Editing a minibinder against an iron transporter's ATP-binding protein

The target is the ATP-binding protein of a chelated-iron transporter from Gammaproteobacteria.

Target sequence: MAKIILEATDITFGHKTPLCLPISLRLQQGEVVAILGTNGRGKTTLLHTLVGILPKLSGSINCVKNIGYVPQHNTMSFDYLVLDVVLMGLSQRVGLFYEPTPEDEAHALALLMELGISHLAHMVFNHLSGGQQQLILLARALMSEADFIVLDEPTSALDLANQQIVLNFIAKLAKEQNKTVLFTTHDPYHAQLVADQCLLLLPEQQWLYAPVYEALQENRLERLYGLPLRCKTLEDDKKVIFPLFSVQR

Starting binder: MSEERKRLMEEYSEEFKEAVKRVKSPKLRRKFRFQFYYIMWEYENGFLTEEELEELMEELFEDIEEVVKQ

All structures and changes in binding described here are computed predictions, not measurements.

1. The binder takes S13A in helix 1 and N45L in helix 2. Neither old residue has known partners, since the starting design cannot be placed reliably on the target. The mutant is predicted to bind far better and becomes the current lead. Ala13 rests against target Phe78, and Leu45 against target Pro71. Nonpolar side chains probably suit these greasy rings, and both favor helices, though their contributions cannot be separated.

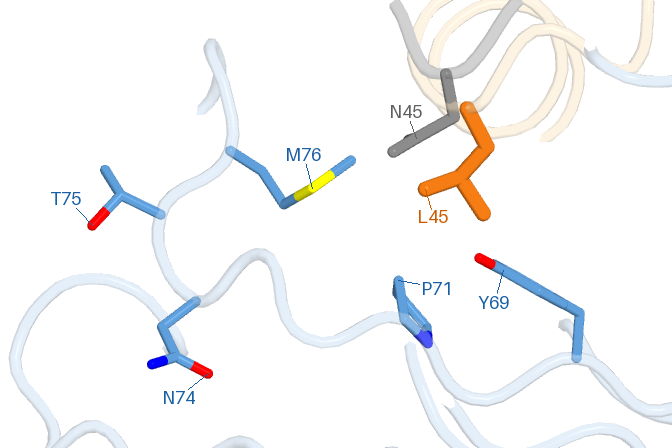
N45L near target Tyr69, Pro71 and Met76, with the old side chain gray, the new one orange and target residues blue. Each close-up shows one of several predicted models, with close polar atoms joined by dashes; some don't hold up in repeat predictions, and the text doesn't count them.

2. M1Y, M40V and F47I come together. Binder Met1 grazes target Ser77, Met40 lies against target Phe78, and the loop residue Phe47 covers target Ile53 and Tyr69. The mutant ranks far lower, with no dependable placement. Shorter, branched side chains at 40 and 47 may fail to reach their partners.

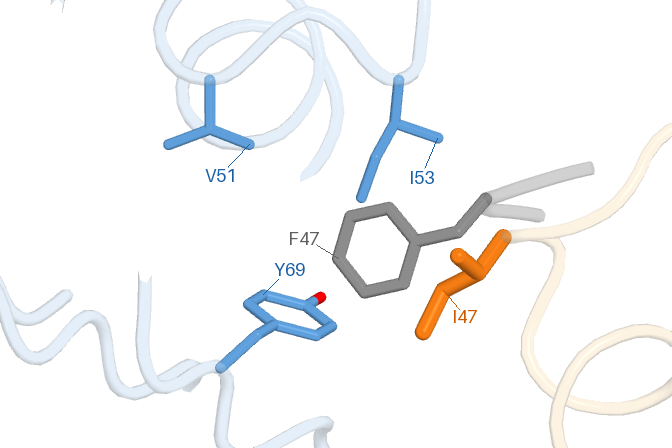
F47I with target Val51, Ile53 and Tyr69.

3. E44H replaces a helix 2 glutamate that touches target Met76 and hydrogen-bonds to both the backbone and side chain of target Ser77. D63F, in helix 3, replaces an aspartate that brushes target Phe97. This pair comes out far behind in the prediction. Binder Phe63 and Phe36 now lean on target Phe97 and Phe78, respectively, but His44 holds nothing consistently. The added packing apparently cannot repay the lost hydrogen bonds.

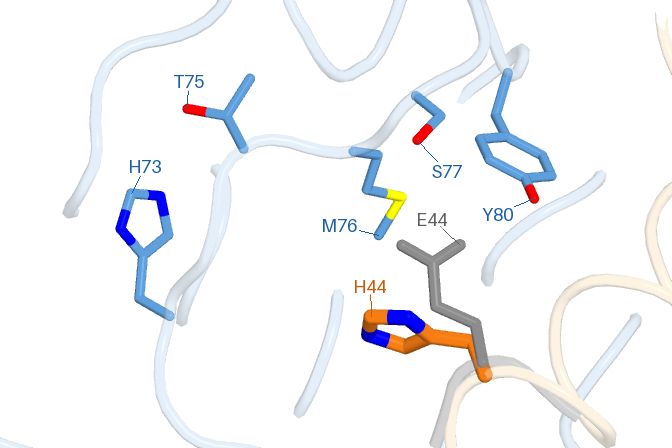
E44H with target Met76, Ser77 and Tyr80.

4. E42D shortens the binder's salt-bridge partner for target Arg140, while F47M removes the ring lying on target Ile53 and Tyr69. The result is a much poorer predicted binder that lacks a reliable pose. Methionine, like isoleucine, may be a weak substitute for a flat ring, although the shorter acid could also be responsible.

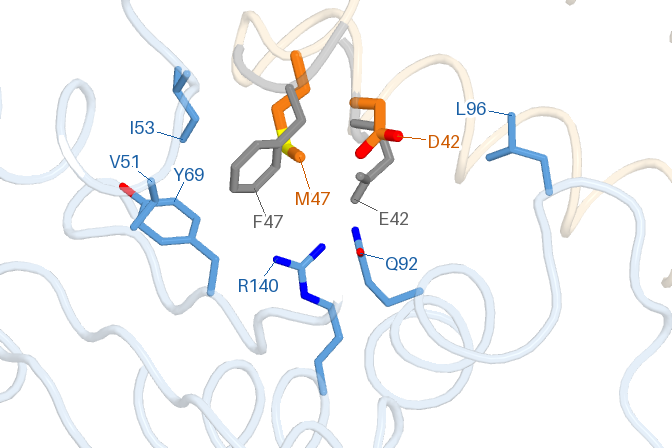
F47M and E42D with target Ile53, Tyr69 and Arg140.

5. Y38L and W41F shrink two aromatics in helix 2. Binder Tyr38 meets target Met88, Ser91 and Leu96, and Trp41 sits among target Met76, Tyr80, Val85, Met88, Phe125, Leu137 and Arg140. The mutant ranks better and takes over as the current lead, keeping both edits. Leu38 retains its partners, while Phe41 gives up Phe125 and Leu137 but gains a backbone hydrogen bond to Tyr80. Binder Glu42 adds a hydrogen bond to target Ser91 and contact with Leu96, though binder Arg30 loses its salt bridge to target Asp84. Slimmer hydrophobic side chains may let the helix seat better.

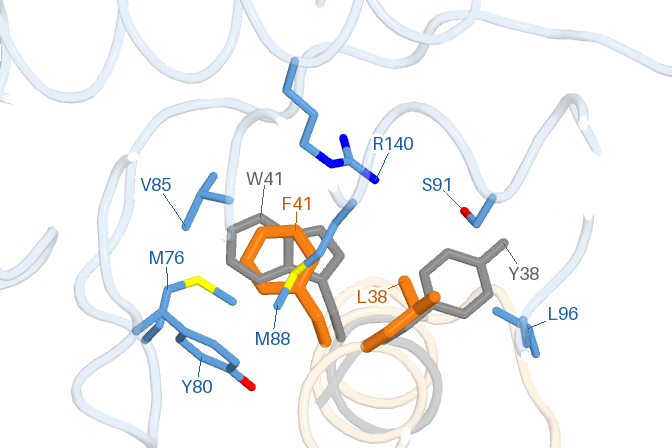
W41F and Y38L with target Met76, Tyr80, Met88 and Leu96.

6. Y37A removes a helix 2 ring lying against target Phe78 and Tyr80, and E44I replaces the hydrogen-bond partner of target Ser77. The prediction puts this mutant far behind. The pose shifts, leaving Ala37 against target Tyr80 and Met88 and Ile44 just skimming target Ile53. Target Phe78 trades binder Met9 and Ala13 for Phe16 and Lys17. Losing both a ring and a polar anchor plausibly lets the binder slide.

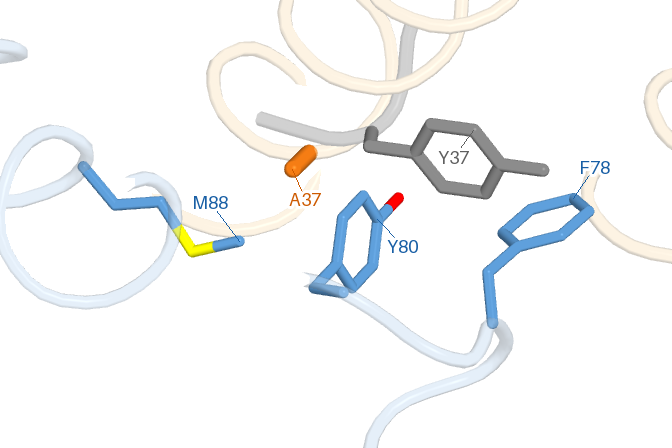
Y37A with target Phe78, Tyr80 and Met88.

7. Y37I changes the same neighbor of target Phe78 and Tyr80, alongside E59W in helix 3, where the glutamate rests on target Phe97. The mutant is predicted to bind much worse. Trp59 keeps that partner, but Ile37 leaves Phe78, touching target Tyr80, Asp84 and Met88. Binder Phe41 also loses its backbone hydrogen bond. Isoleucine may fit poorly where tyrosine spans two aromatic rings.

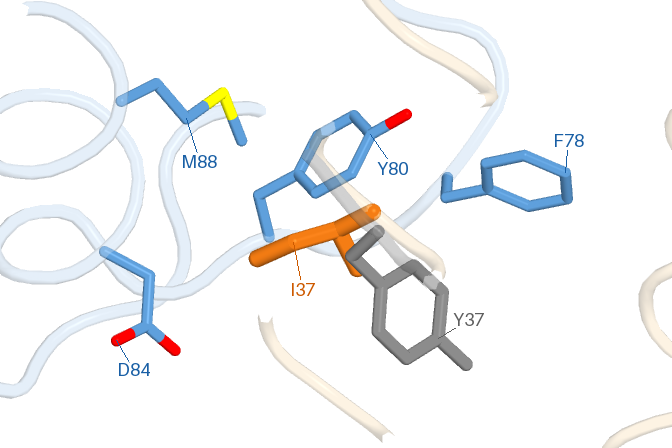
Y37I with target Phe78, Tyr80, Asp84 and Met88.

8. L38E and F41R alter the binder residues that flank target Met88, and L48I alters a loop residue in glancing contact with target Leu96. This combination ranks far worse and finds no trustworthy placement. Burying charges in a largely hydrophobic site is probably costly, and Arg41 would also approach the target's positive Arg140.

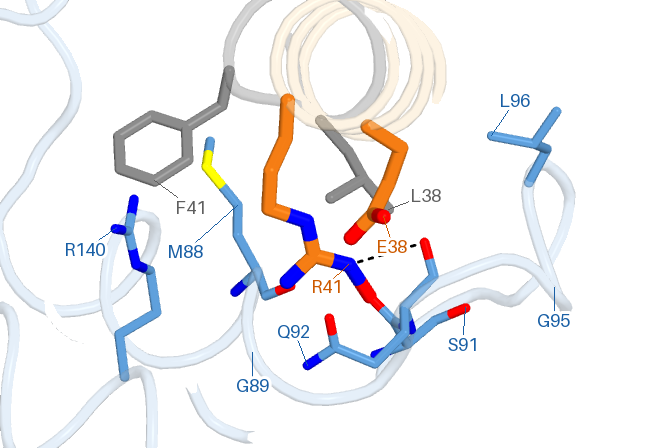
F41R and L38E with target Met88, Leu96 and Arg140.

9. The edits are M9Q, R30D and L45R. Binder Met9, in helix 1, touches target Phe78, Arg30 has no lasting partner, and Leu45 rests on target Pro71. The mutant falls far behind in the prediction, and its pose is uncertain. Two nonpolar contacts have been handed to polar side chains, a likely cause.

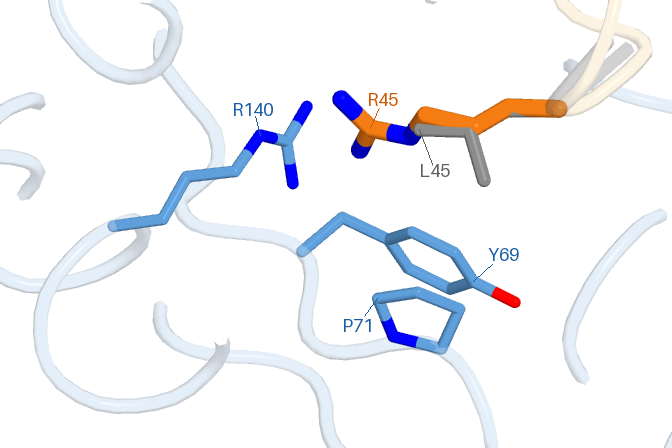
L45R, laid onto the earlier design's pose, with target Tyr69, Pro71 and Arg140.

10. Y37L replaces the ring beside target Phe78 and Tyr80, while E42L replaces the acid that engages target Ser91, Leu96 and Arg140. The mutant ranks much lower. Leu37 keeps both partners and makes a backbone hydrogen bond to Tyr80, as binder Phe41 loses its own. Leu42 retains only Leu96, so the missing salt bridge and Ser91 hydrogen bond are plausible culprits.

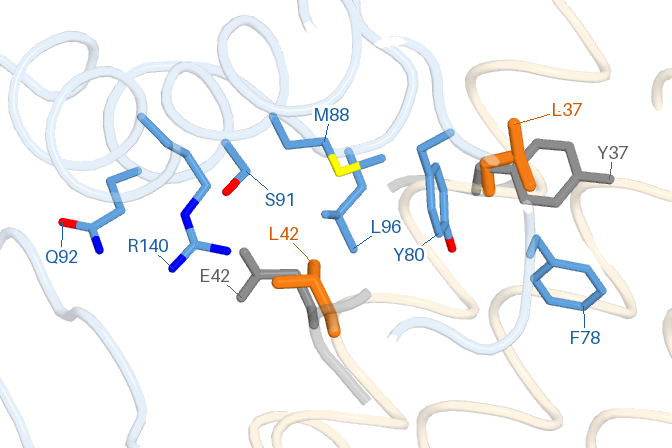
Y37L and E42L with target Phe78, Tyr80, Ser91 and Arg140.

11. M9W and E59Y put aromatics where the binder touches target Phe78 and Phe97, respectively. Together they make a far poorer predicted binder. Trp9 lies against target Ser77 instead, and Tyr59 hardly reaches Phe97. Binder Met40 loses target Phe78, and Phe41 loses target Tyr80. The extra bulk seems to disturb neighboring contacts.

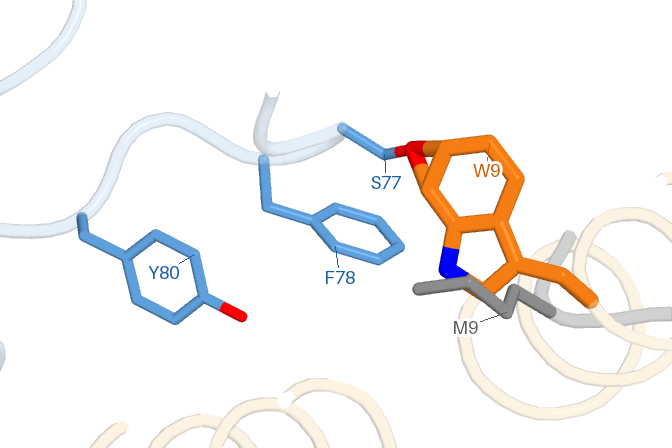
M9W with target Ser77, Phe78 and Tyr80.

12. F41A strips the ring from the pocket around target Met76, Tyr80 and Val85. It comes with L56F and E59M in helix 3, where both old residues touch target Phe97 and Leu56 also meets target Leu96. Predicted binding is far worse. The helix 3 positions keep their partners, but Ala41 reaches only target Met88, and binder Glu42 loses its salt bridge. An emptied pocket is the likeliest explanation.

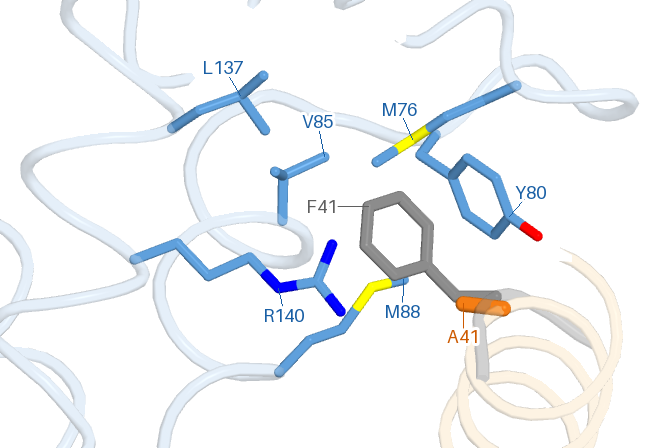
F41A with target Met76, Tyr80, Val85 and Met88.

13. M9Y changes a contact with target Phe78, and E44F changes the acid bonded to target Ser77. The mutant comes out far behind in the prediction, without a settled pose. Phenylalanine cannot supply those side-chain hydrogen bonds, and tyrosine may fit position 9 less well than flexible methionine.

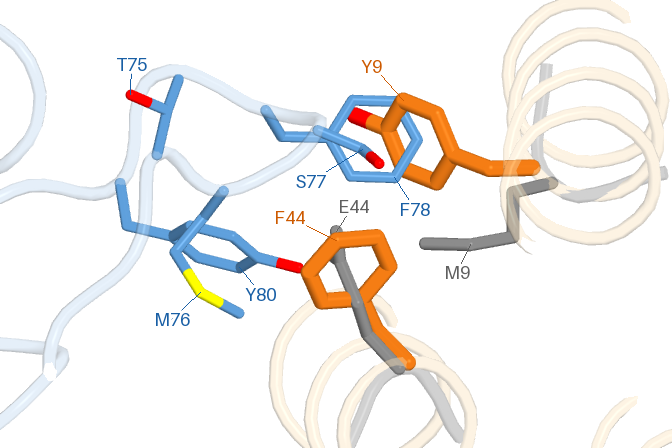
E44F and M9Y, laid onto the earlier design's pose, with target Met76, Ser77 and Phe78.

14. M40K and E59F replace the binder's neighbors of target Phe78 and Phe97, respectively. The pair ranks far lower and cannot be positioned with confidence. Lysine has methionine's reach but ends in a charge, which may not suit Phe78. The ring at 59 could share the blame.

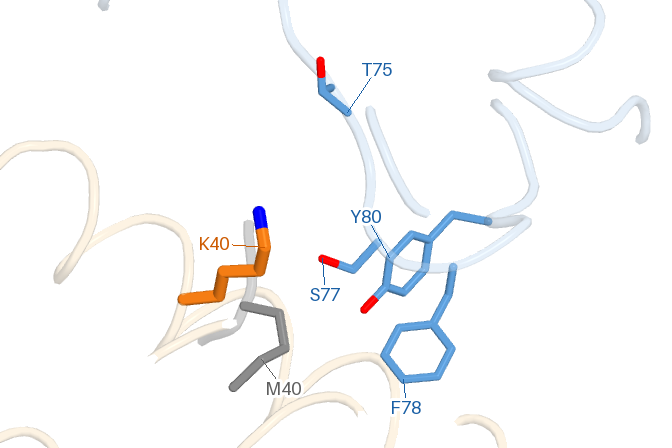
M40K with target Ser77, Phe78 and Tyr80.

15. Q35H replaces a helix 2 glutamine that leans on target Phe97 and hydrogen-bonds to its backbone, and L45D replaces the leucine on target Pro71. The mutant is predicted to bind far worse. His35 preserves both interactions, whereas Asp45 leaves Pro71 and merely brushes nearby residues. Binder Tyr37 loses target Phe78, and Phe41 loses target Tyr80. With the asparagine and arginine results, this suggests that position 45 needs a nonpolar side chain.

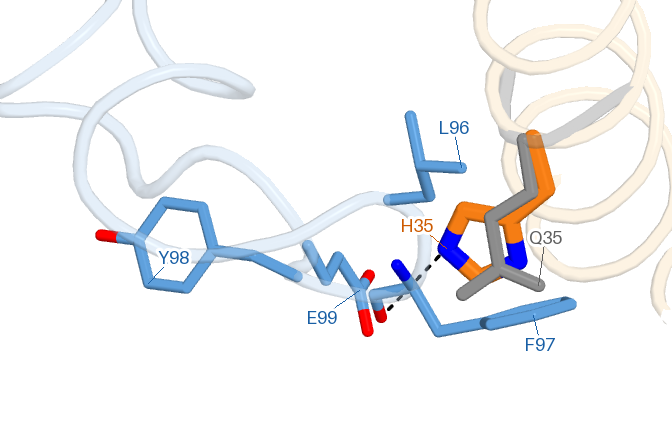
Q35H with target Leu96, Phe97 and Tyr98.

16. E42D trims the acid bound to target Ser91 and Arg140, and L48V trims the loop residue that grazes target Leu96. The mutant ranks lower. Both positions keep all their partners, so the contacts do not explain the decline.

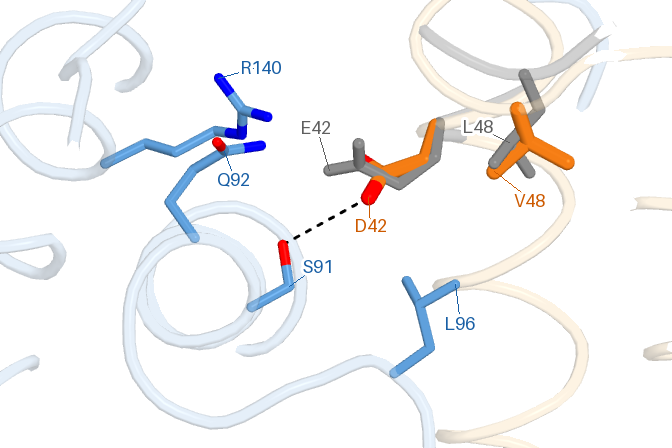
E42D and L48V with target Ser91, Leu96 and Arg140.

17. K6L and E10Q in helix 1 accompany K27R in helix 2. Binder Lys6 skims target Ser77, Glu10 has no regular partner, and Lys27 only just reaches target Glu99. The mutant comes out ahead in the prediction and becomes the current lead with all three edits. Leu6 and Gln10 add no contacts, but Arg27 forms a salt bridge with Glu99. Arginine's broad charged tip may explain the gain, although no mutant tests it alone.

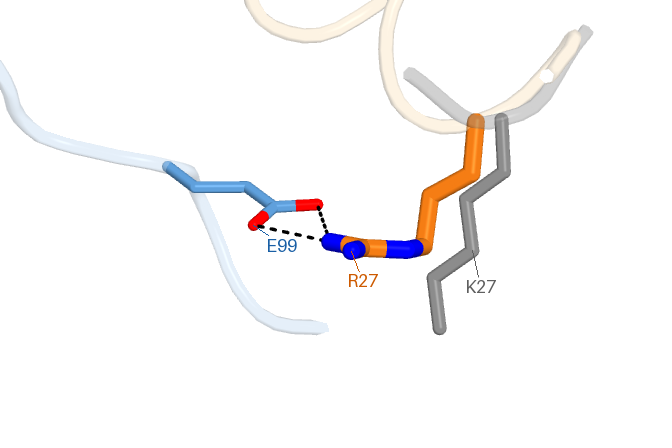
K27R with target Glu99.

The best design overall is mutant 17, which carries S13A, N45L, Y38L, W41F, K6L, E10Q and K27R. It has a confidently modelled interface and is predicted to bind far better than the start.

Final binder: MSEERLRLMQEYAEEFKEAVKRVKSPRLRRKFRFQFYLIMFEYELGFLTEEELEELMEELFEDIEEVVKQ

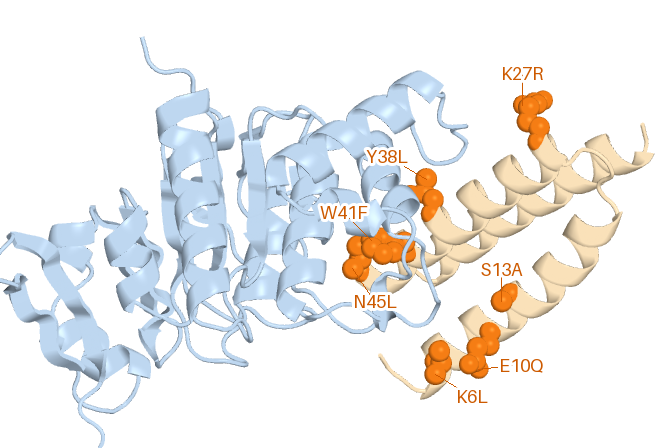
The final complex, with the target pale blue, the binder pale orange and side chains that differ from the start as orange spheres.

The predictions favor a binder whose helix 2 lays well-fitted hydrophobic side chains along the target. Binder Phe41 fills the pocket of target Met76, Tyr80, Val85 and Met88, with Leu38 and Phe34 beside it on Met88. Binder Leu45 covers target Pro71, and Phe47 covers target Ile53 and Tyr69. Target Phe78 is surrounded by binder Met9, Ala13, Tyr37 and Met40, and target Phe97 by binder Gln35, Ile39, Leu56, Glu59 and Leu60.

The favored polar anchors are binder Glu44 for target Ser77, Glu42 for target Ser91 and Arg140, and possibly Arg27 for target Glu99. The predictions argue against charges at binder positions 38, 40, 41 and 45, losing the rings at 37, 41 or 47, replacing the glutamates at 42 or 44, and adding aromatic bulk at 9 or 59. Because every mutant combines edits, each single-position preference remains an inference.